# Exploring the interface between a minibinder and a methyltransferase

The target is a methyltransferase from Pentapetalae, possibly a single domain of the protein.

Target sequence: MRNVMDMRAGFGGFAAALISQKFDCWVMNVVPVSSTNALPVIYDCGLMGVMHDWCEAFDTYPRIYDFLHAANLLSAERKRCNVSSIMLEMDRILRPGGRVYIRDSIAIMDEIQDIAKAMG

Starting minibinder sequence: GYLIGPKDKNGKFLPPALRIDDEDEDNIKLNVDLYTLDDLIILIAAMKDDPNFSEKQLQKVVDIIKKKQ

Here is the predicted structure of the unmutated complex.
């Protein structure tokens, strides 16, 4: 079983897609405080989730997650938050050998690659 | 879309798993050799959730993954 986090979960579509594929995983659906509170819909679908402010550290143990999914998270948060701080938190909670899927604008992806080089 | 992989054994980030050419959206490059089947299943789930990916693009990625198996 894999531990997966959807860092900008919306209504839980990514988790639902994993379940439909019968992937053996546990998904934490994180709804950023800057977005619509979709937790009631997530809970009604039998999924789990929390609200979180990505400008702050996530309240969890380090090196828990096998996969992090971050679709349009960094572009949405960059006006409020330091993107480097969010990426450091991603690096902290990710297990050795874990994977990150980031889909964002080209400008954000260029910035992310520069930050990733500096981090490692 | 991009997949920025985790660090390898030496602490270096892996190259992106998926590349789609901005000028030719049907030109899909999938870096299957550096990623496990679990990684690729997660990629498929992410593509299914993303309205910017067409079913045609998704099927191309699925077909590439099946050939690796």
């Amino acid at each position: 079983m894999r531990n997966v986090m959807d860092m900008r979960a919306g209504f839980g579509g990514f988790a639902a897609a994993l379940i439909s594929q019968k992937f053996d995983c546990w998904v934490m659906n994180v709804v950023p405080v800057s977005s619509t509170n979709a937790l009631p819909v997530i809970y009604d679908c039998g999924l789990m989730g929390v609200m979180h402010d990505w400008c702050e550290a996530f309240d969890t143990y380090p090196r828990i997650y096998d996969f992090l999914h971050a679709a349009n998270l960094l572009s949405a948060e960059r006006k409020r938050c330091n993107v480097s701080s969010i990426m450091l938190e991603m690096d902290r909670i990710l297990r050795p050998g874990g994977r990150v899927y980031i889909r964002d604008s080209i400008a954000i992806m260029d910035e992310i690659q520069d930050i990733a080089k500096a981090m490692g | 879309g991009y997949l920025i992989g985790p660090k390898d054994k030496n602490g270096k980030f892996l190259p992106p798993a998926l590349r789609i050419d901005d000028e030719d959206e049907d030109n899909i490059k999938l870096n299957v050799d550096l990623y496990t089947l679990d990684d690729l299943i997660i990629l498929i789930a992410a593509m299914k959730d993303d309205p910017n990916f067409s079913e045609k693009q998704l099927q191309k990625v699925v077909d590439i993954i099946k050939k690796k198996q």

Every structure and every effect on binding described here came from computation, not from an experiment.

## The first helix and its surroundings

With K48L present, the binder's predicted hold on the target stayed about the same. K48, in the binder's first helix, had only grazed target A17, S20 and Q21, whereas leucine settled against A17. Elsewhere, binder K12 gained contact with target G120 and binder I42 lost contact with target L18. The lysine's charge seemed dispensable, but the starting design remained the current lead.

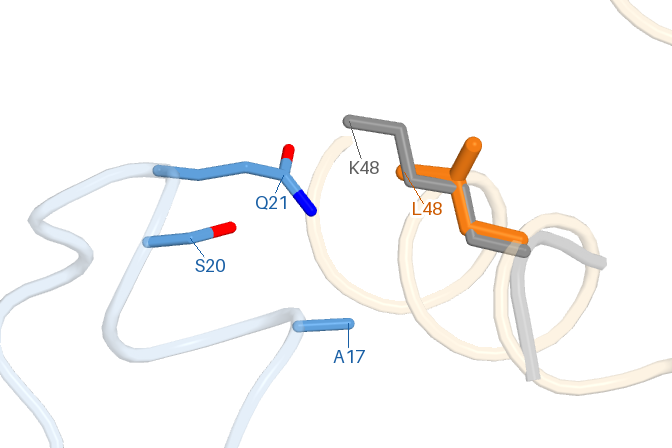
K48L beside target A17, S20 and Q21, with the old side chain in gray, the new one in orange and target residues in blue. In every panel, a dashed line is a polar contact in that particular model; only those that persist from model to model count as bonds in the text.

In the I4Q/T36N/A45G mutant, the modelled bond with the target was weaker than in the current lead. No binding arrangement could be placed with confidence. In the binder's first strand, I4 had formed a backbone hydrogen bond with target V100 and rested against M109 and I112. Binder A45 had nestled among target F14, A17 and L18, while loop residue T36 only brushed target R99. A polar glutamine and a helix-loosening glycine could each have disturbed a hydrophobic contact, but their effects could not be separated.

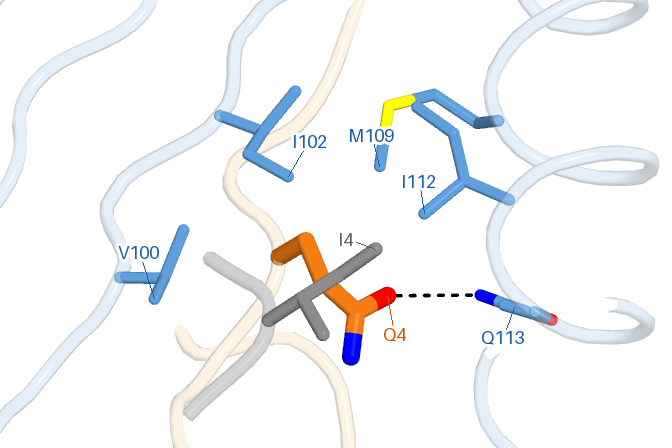
I4Q with target V100, I102, M109, I112 and Q113.

The L34K/A46S/Q59E form of the binder was predicted to grip the target more tightly, and it became the current lead. In the first helix, A46 had touched only target F14. Serine kept that contact, reached target H69 and formed hydrogen bonds with H69 and R103, as a small hydroxyl group can where a hydrophobic patch meets polar residues. Binder K34 and E59 made no lasting contact with the target. Serine was thus the likeliest contributor, although this mutant alone could not establish that.

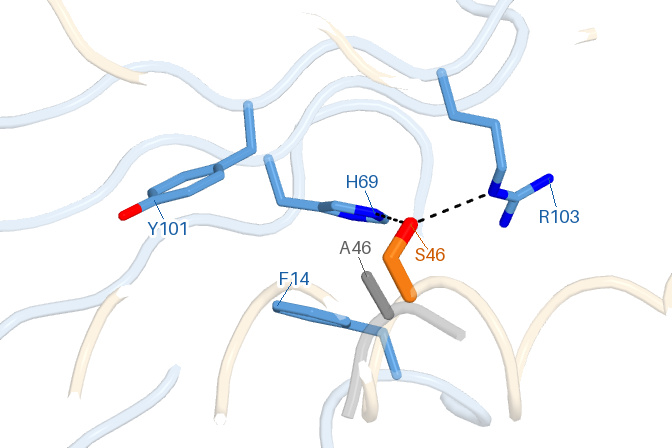
A46S with target F14, H69, Y101 and R103.

With D38Y/A45K/S46N, predicted binding suffered greatly, and the complex could no longer be modelled reliably. All three replacements lay in the first helix. Tyrosine removed the charge behind binder D38's salt bridge with target R2, lysine put a long, charged chain where alanine had fitted against target F14, A17 and L18, and asparagine displaced the hydrogen-bonding serine. Any of them could have been responsible.

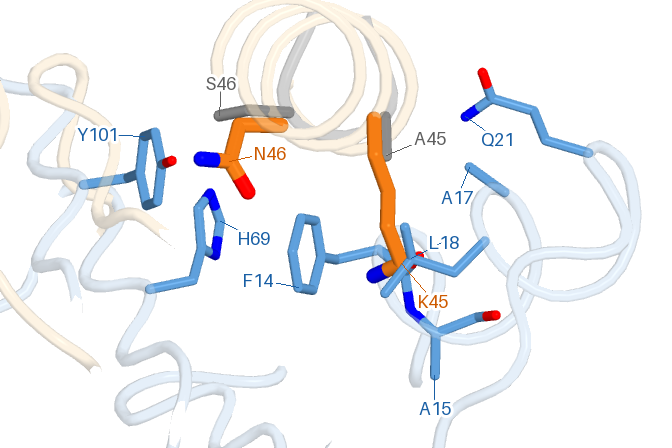
S46N and A45K, laid onto the earlier design's pose, with target F14, A17, L18, H69 and Y101.

## The two helices and the strands

After I65Y, the binder was predicted to hold on far more tightly than the current lead did. Neither isoleucine nor tyrosine at this position in the second helix stayed in touch with the target. Binder P16 even lost contact with target Q113, as did binder I42 with target F23, so the contacts did not explain the gain. An effect on the binder's own fold was one possibility. I65Y was carried forward.

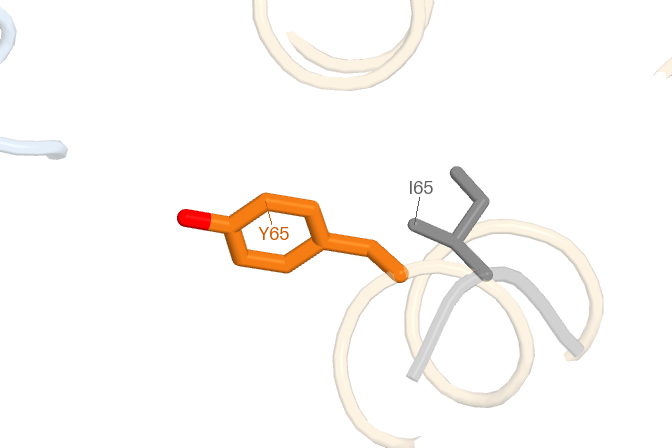
I65Y, with the old binder laid onto the new pose and no target residue close enough to be drawn.

Once R19D/M47I/K48E was made, the computed grip was looser than the current lead's. Binder position 19, in the second strand, stayed clear of the target, and isoleucine at 47 gave up methionine's faint contact with target R103. Binder K48 had by now been resting on target A17, which glutamate only skimmed. Binder I44 also lost target Q21, and binder D49 lost its salt bridge with target R103. These losses offered a plausible explanation without singling out a replacement.

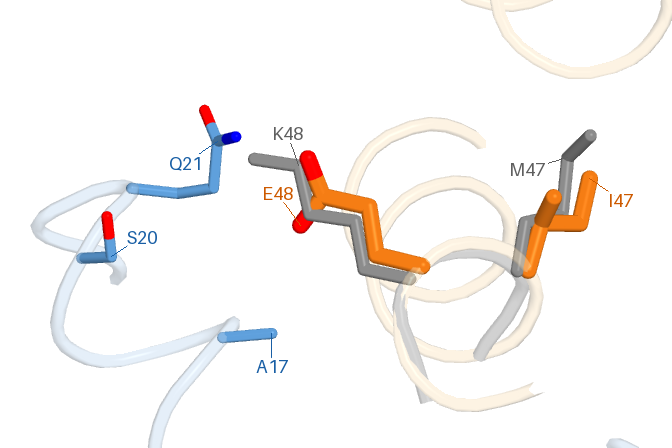
K48E and M47I with target A17, S20 and Q21.

With Y2R/L3F/A45L in place, the predicted hold loosened greatly, and no dependable model of the complex emerged. Binder Y2 and L3, in the first strand, had made only glancing contacts around target R103. Arginine might have been repelled there, and phenylalanine added bulk. Leucine also enlarged binder position 45, where alanine had sat against target F14, A17 and L18. The cause remained unresolved.

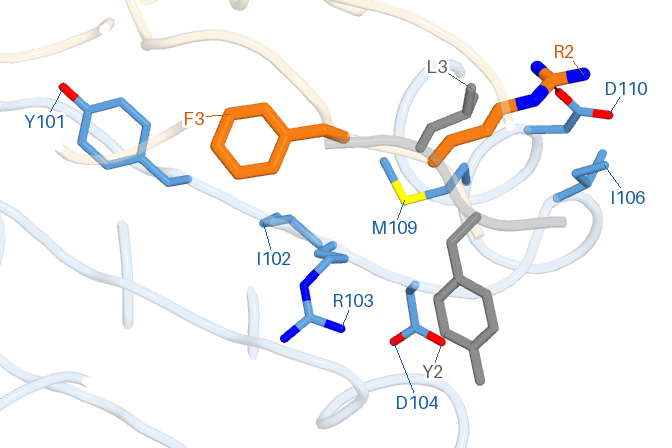
Y2R and L3F with target Y101, I102, R103, D104, I106 and M109.

In the K48A mutant, the predicted bond was weaker than in the current lead. Alanine no longer reached target A17, and neighbouring binder D49 lost its salt bridge with target R103. Since leucine had been tolerated in the starting design, position 48 appeared to benefit from a stretch of hydrocarbon long enough to lie against A17, which both lysine and leucine supply.

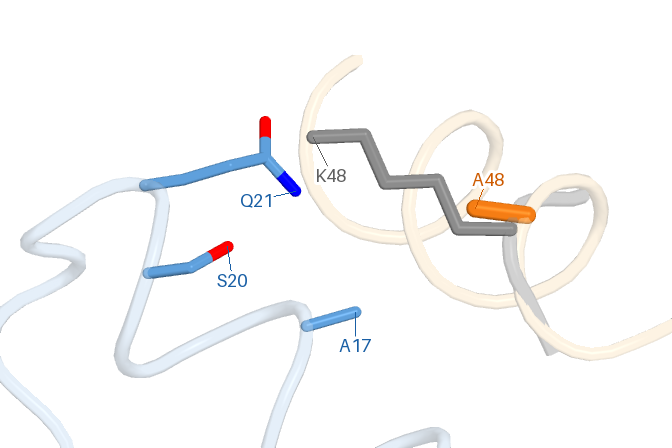
K48A with target A17, S20 and Q21.

The K7R/R19Y/A45L form was computed to grip much less tightly, even though each new side chain found partners. Binder R7 formed a salt bridge with target D91 and lay against L94 and V100, and binder Y19 reached target I106. Binder L45 kept alanine's contacts and added target Q21. Along the same helix, however, D38 lost target F23 and F67, and I41 lost its backbone hydrogen bond to target Q21. Leucine may have wedged the helix away, although it was never tested alone.

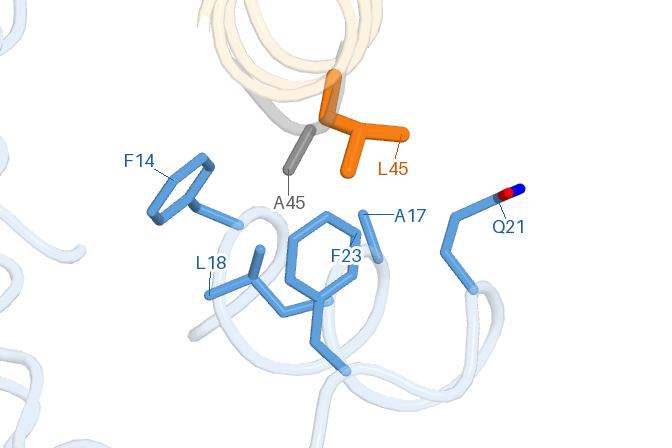
A45L with target F14, A17, L18, Q21 and F23.

## The contact face of the first helix

With D49W, predicted binding suffered. Binder D49 had lain against target G13 and F14, accepted a hydrogen bond from the F14 backbone and formed a salt bridge with target R103, at the price of sitting near the like-charged target D6. Tryptophan kept only the G13 contact. The binder moved, and its I41, I44 and K48 lost interactions with target Q21 or A17. The large ring apparently fitted this polar site poorly.

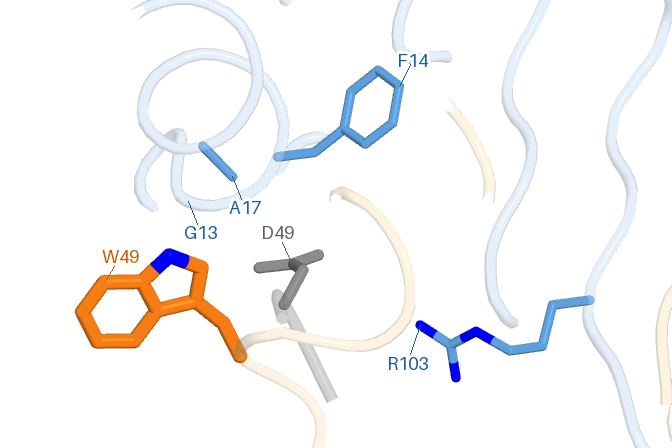
D49W with target G13, F14, A17 and R103.

After S46A, the binder was expected to hold on more loosely than the current lead did. Restoring alanine kept the contact with target F14 but removed the hydrogen bonds to target H69 and R103, and binder D49's salt bridge with R103 went too. This reversal isolated position 46 and supported the inference that serine had contributed to the earlier gain from L34K/A46S/Q59E.

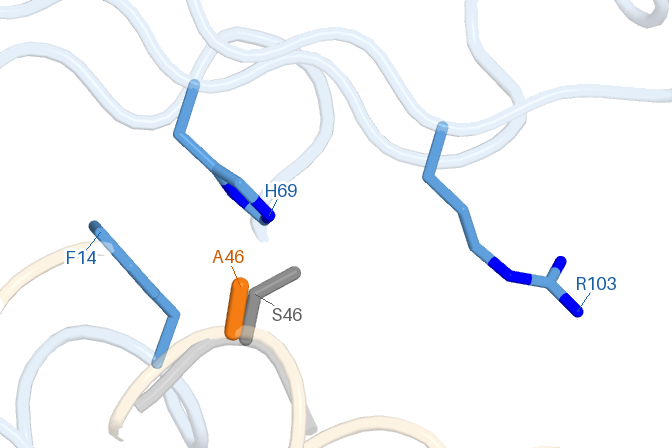
S46A with target F14, H69 and R103.

Once D38F was made, the predicted grip fell far below the current lead's. Aspartate had formed a salt bridge with target R2 while touching F23 and F67. Phenylalanine still touched target R2 and F67 but could not pair with a charge. The binder shifted, and its D49 lost the salt bridge with target R103. Together with the earlier mutant containing D38Y, this suggested that a compact acid suited the site better than a ring, despite the aromatic neighbours.

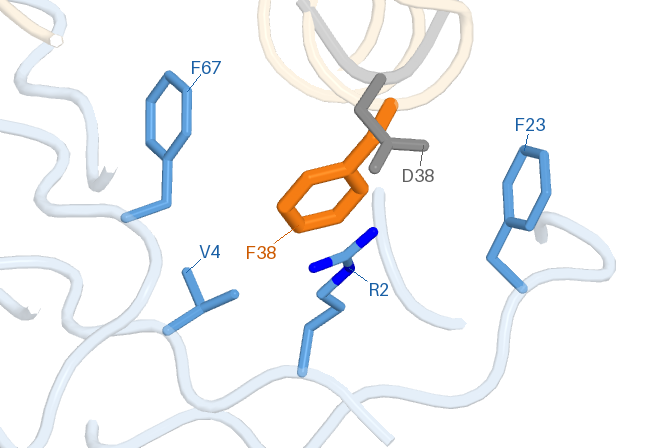
D38F with target R2, V4, F23 and F67.

With K7R/K9N/D39N present, the modelled hold loosened greatly. Binder R7 again formed a salt bridge with target D91, and loop position 9 remained away from the target. At binder position 39, asparagine kept the hydrogen bond to target Y101 but lost the salt bridge with target R99. Binder S46 also lost a backbone hydrogen bond with target R103. Neutralizing D39 was a plausible cause, but K7R had now appeared in two much weaker predictions and could not be cleared.

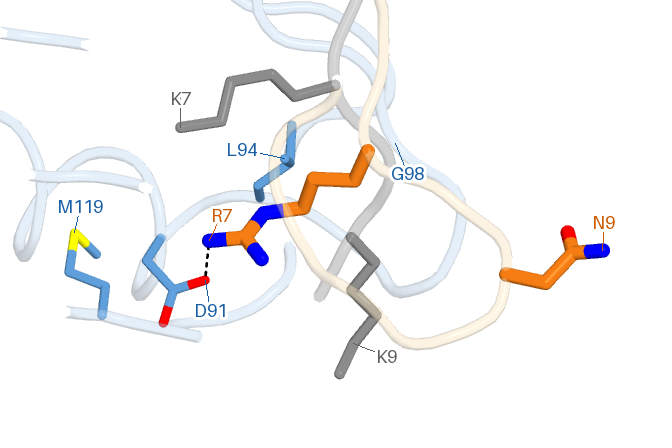
K7R and K9N, with the old binder laid onto the new pose, near target D91, L94, G98 and M119.

In the I44D mutant, the computed bond was far weaker than in the current lead. Isoleucine had rested against target Q21, and aspartate formed a hydrogen bond with it instead. The binder changed position, losing the interactions of its I41 with target Q21, K48 with target A17 and F53 with target R103. The new hydrogen bond seemed a poor substitute for a hydrophobic side chain that helped seat the helix.

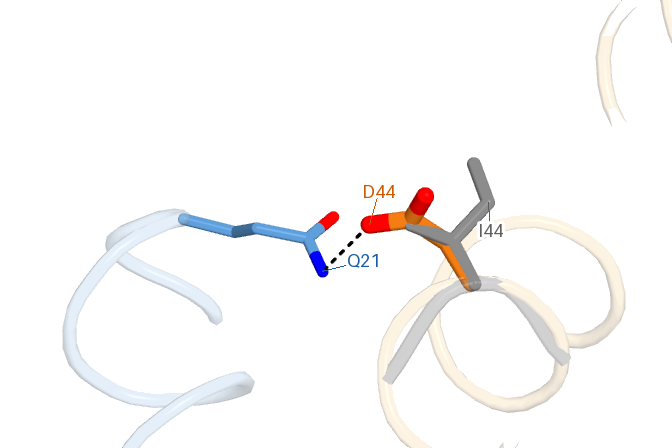
I44D with target Q21.

## The first strand and the loops

The G5I form was predicted to grip far more tightly and became the current lead. Glycine, in the binder's first strand, had hardly reached target V100. Isoleucine formed a backbone hydrogen bond with V100 and lay against target A116. As the binder repositioned, its G1 and L3 gained backbone hydrogen bonds with target D104 and I102, respectively, and L3 met target I112. Isoleucine favors strand geometry much more than flexible glycine does, which probably helped the two strands pair. The gain came even though binder S46 and D49 lost their bonds with target R103.

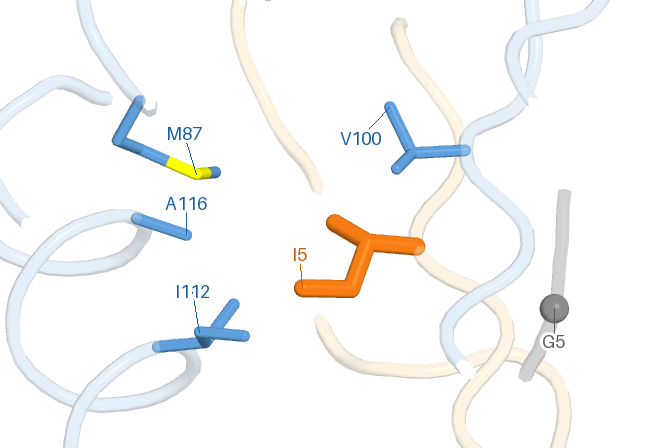
G5I, with the old binder laid onto the new pose, near target M87, V100, I112 and A116.

With F13E, predicted binding suffered. In a binder loop, F13 had covered a largely hydrophobic patch formed by target M87, D91, A116 and M119. Glutamate touched only target G120. Binder K7 also left target D91 and moved toward P96, G97 and the like-charged R63. A carboxylate was presumably ill suited to both the methionines and the acidic D91.

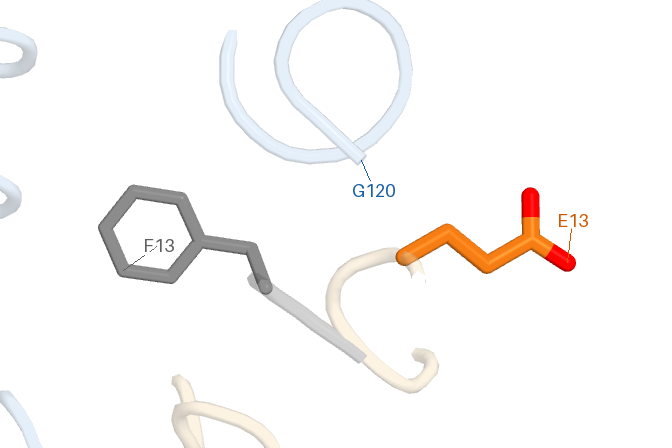
F13E, with the old binder laid onto the new pose, near target G120.

After I5M/P6K/S46M, the binder was modelled as holding on more loosely than the current lead did. Binder M5 kept the backbone bond with target V100 but exchanged target A116 for I112. Binder K6 stayed against target R99, now setting one positive charge beside another. Binder M46 spread onto target Y101 and R103 but gave up the hydrogen bond with H69. Repulsion, the lost bond or poorer strand geometry could each have mattered.

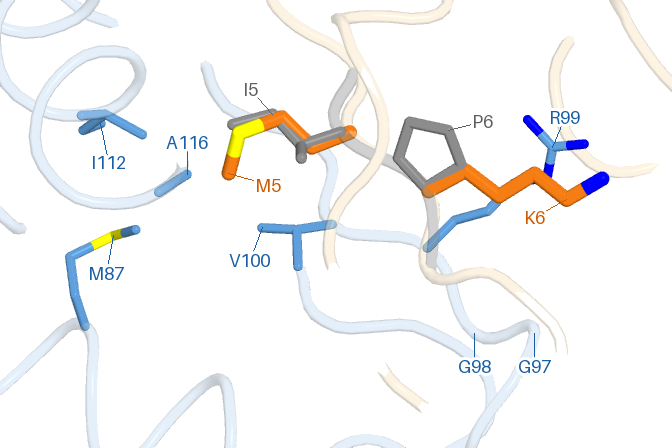
I5M and P6K with target G97, G98, R99, V100, I112 and A116.

Once D21E was made, the predicted grip was about as tight as the current lead's. Aspartate in this binder loop had rested against target I106, which glutamate only brushed. The charge was conserved and the contact seemed to matter little. The replacement was not kept.

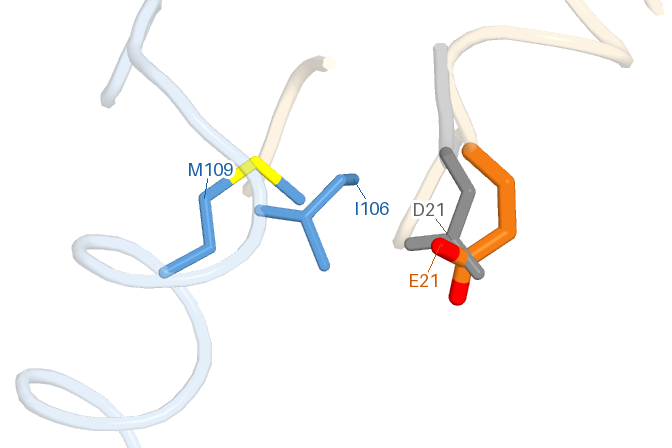
D21E with target I106 and M109.

With D21E/E25Q/N52T present, the predicted hold again stayed about the same, and the current lead was retained. This time binder E21 did rest against target I106. Glutamine removed binder E25's salt bridge with target R103, while threonine at binder loop position 52 turned a faint contact with R103 into a hydrogen bond. These changes may have offset each other, or each may have been minor.

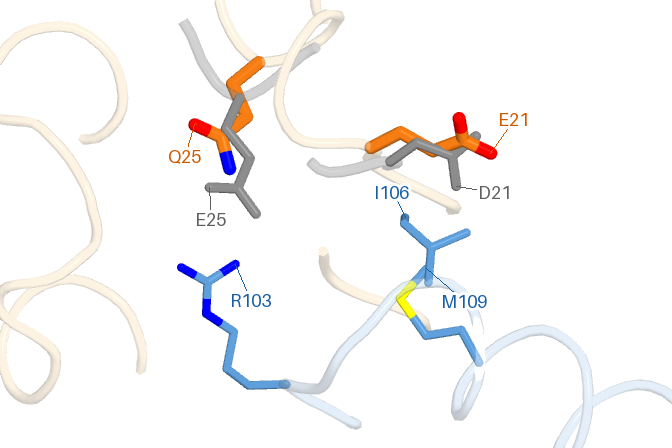
D21E and E25Q with target R103, I106 and M109.

## The whole interface

The best design overall carried G5I/L34K/A46S/Q59E/I65Y. It was predicted to bind far more tightly than the starting design, and its interface was modelled with confidence.

Final sequence: GYLIIPKDKNGKFLPPALRIDDEDEDNIKLNVDKYTLDDLIILIASMKDDPNFSEKQLEKVVDIYKKKQ

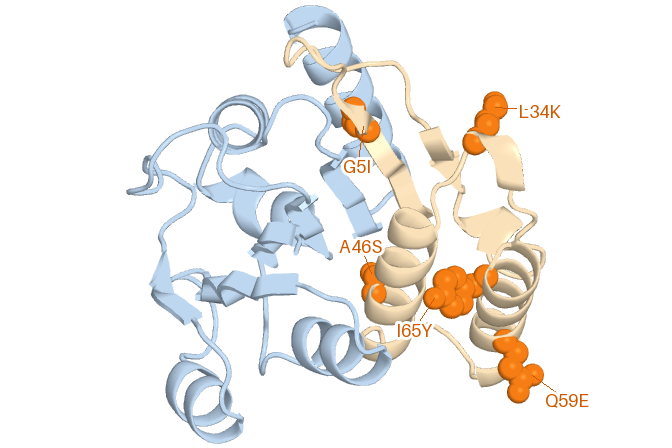
The whole final complex, with the target in pale blue, the binder in pale orange and side chains that differ from the start as orange spheres.

The predictions favored a binder whose first strand paired with the target's backbone, through binder G1, L3 and I5 opposite target D104, I102 and V100. Isoleucine suited binder position 5 far better than glycine, and phenylalanine suited position 13, over target M87, A116 and M119, better than glutamate. Away from the interface, tyrosine was favored at binder position 65 for reasons the contacts did not reveal.

In the binder's first helix, the predictions favored a compact acid at 38 facing target R2, a hydrophobic residue at 44 against target Q21, serine at 46 beside target H69, enough side-chain length at 48 to reach target A17, and aspartate over tryptophan at 49. Keeping alanine at 45, and aspartate at 39 opposite target R99, also looked prudent, although that evidence came only from combined replacements. The clearest things to avoid were bulky rings at binder positions 38 and 49, acids at 13 and 44, and trimming 46 or 48 to alanine.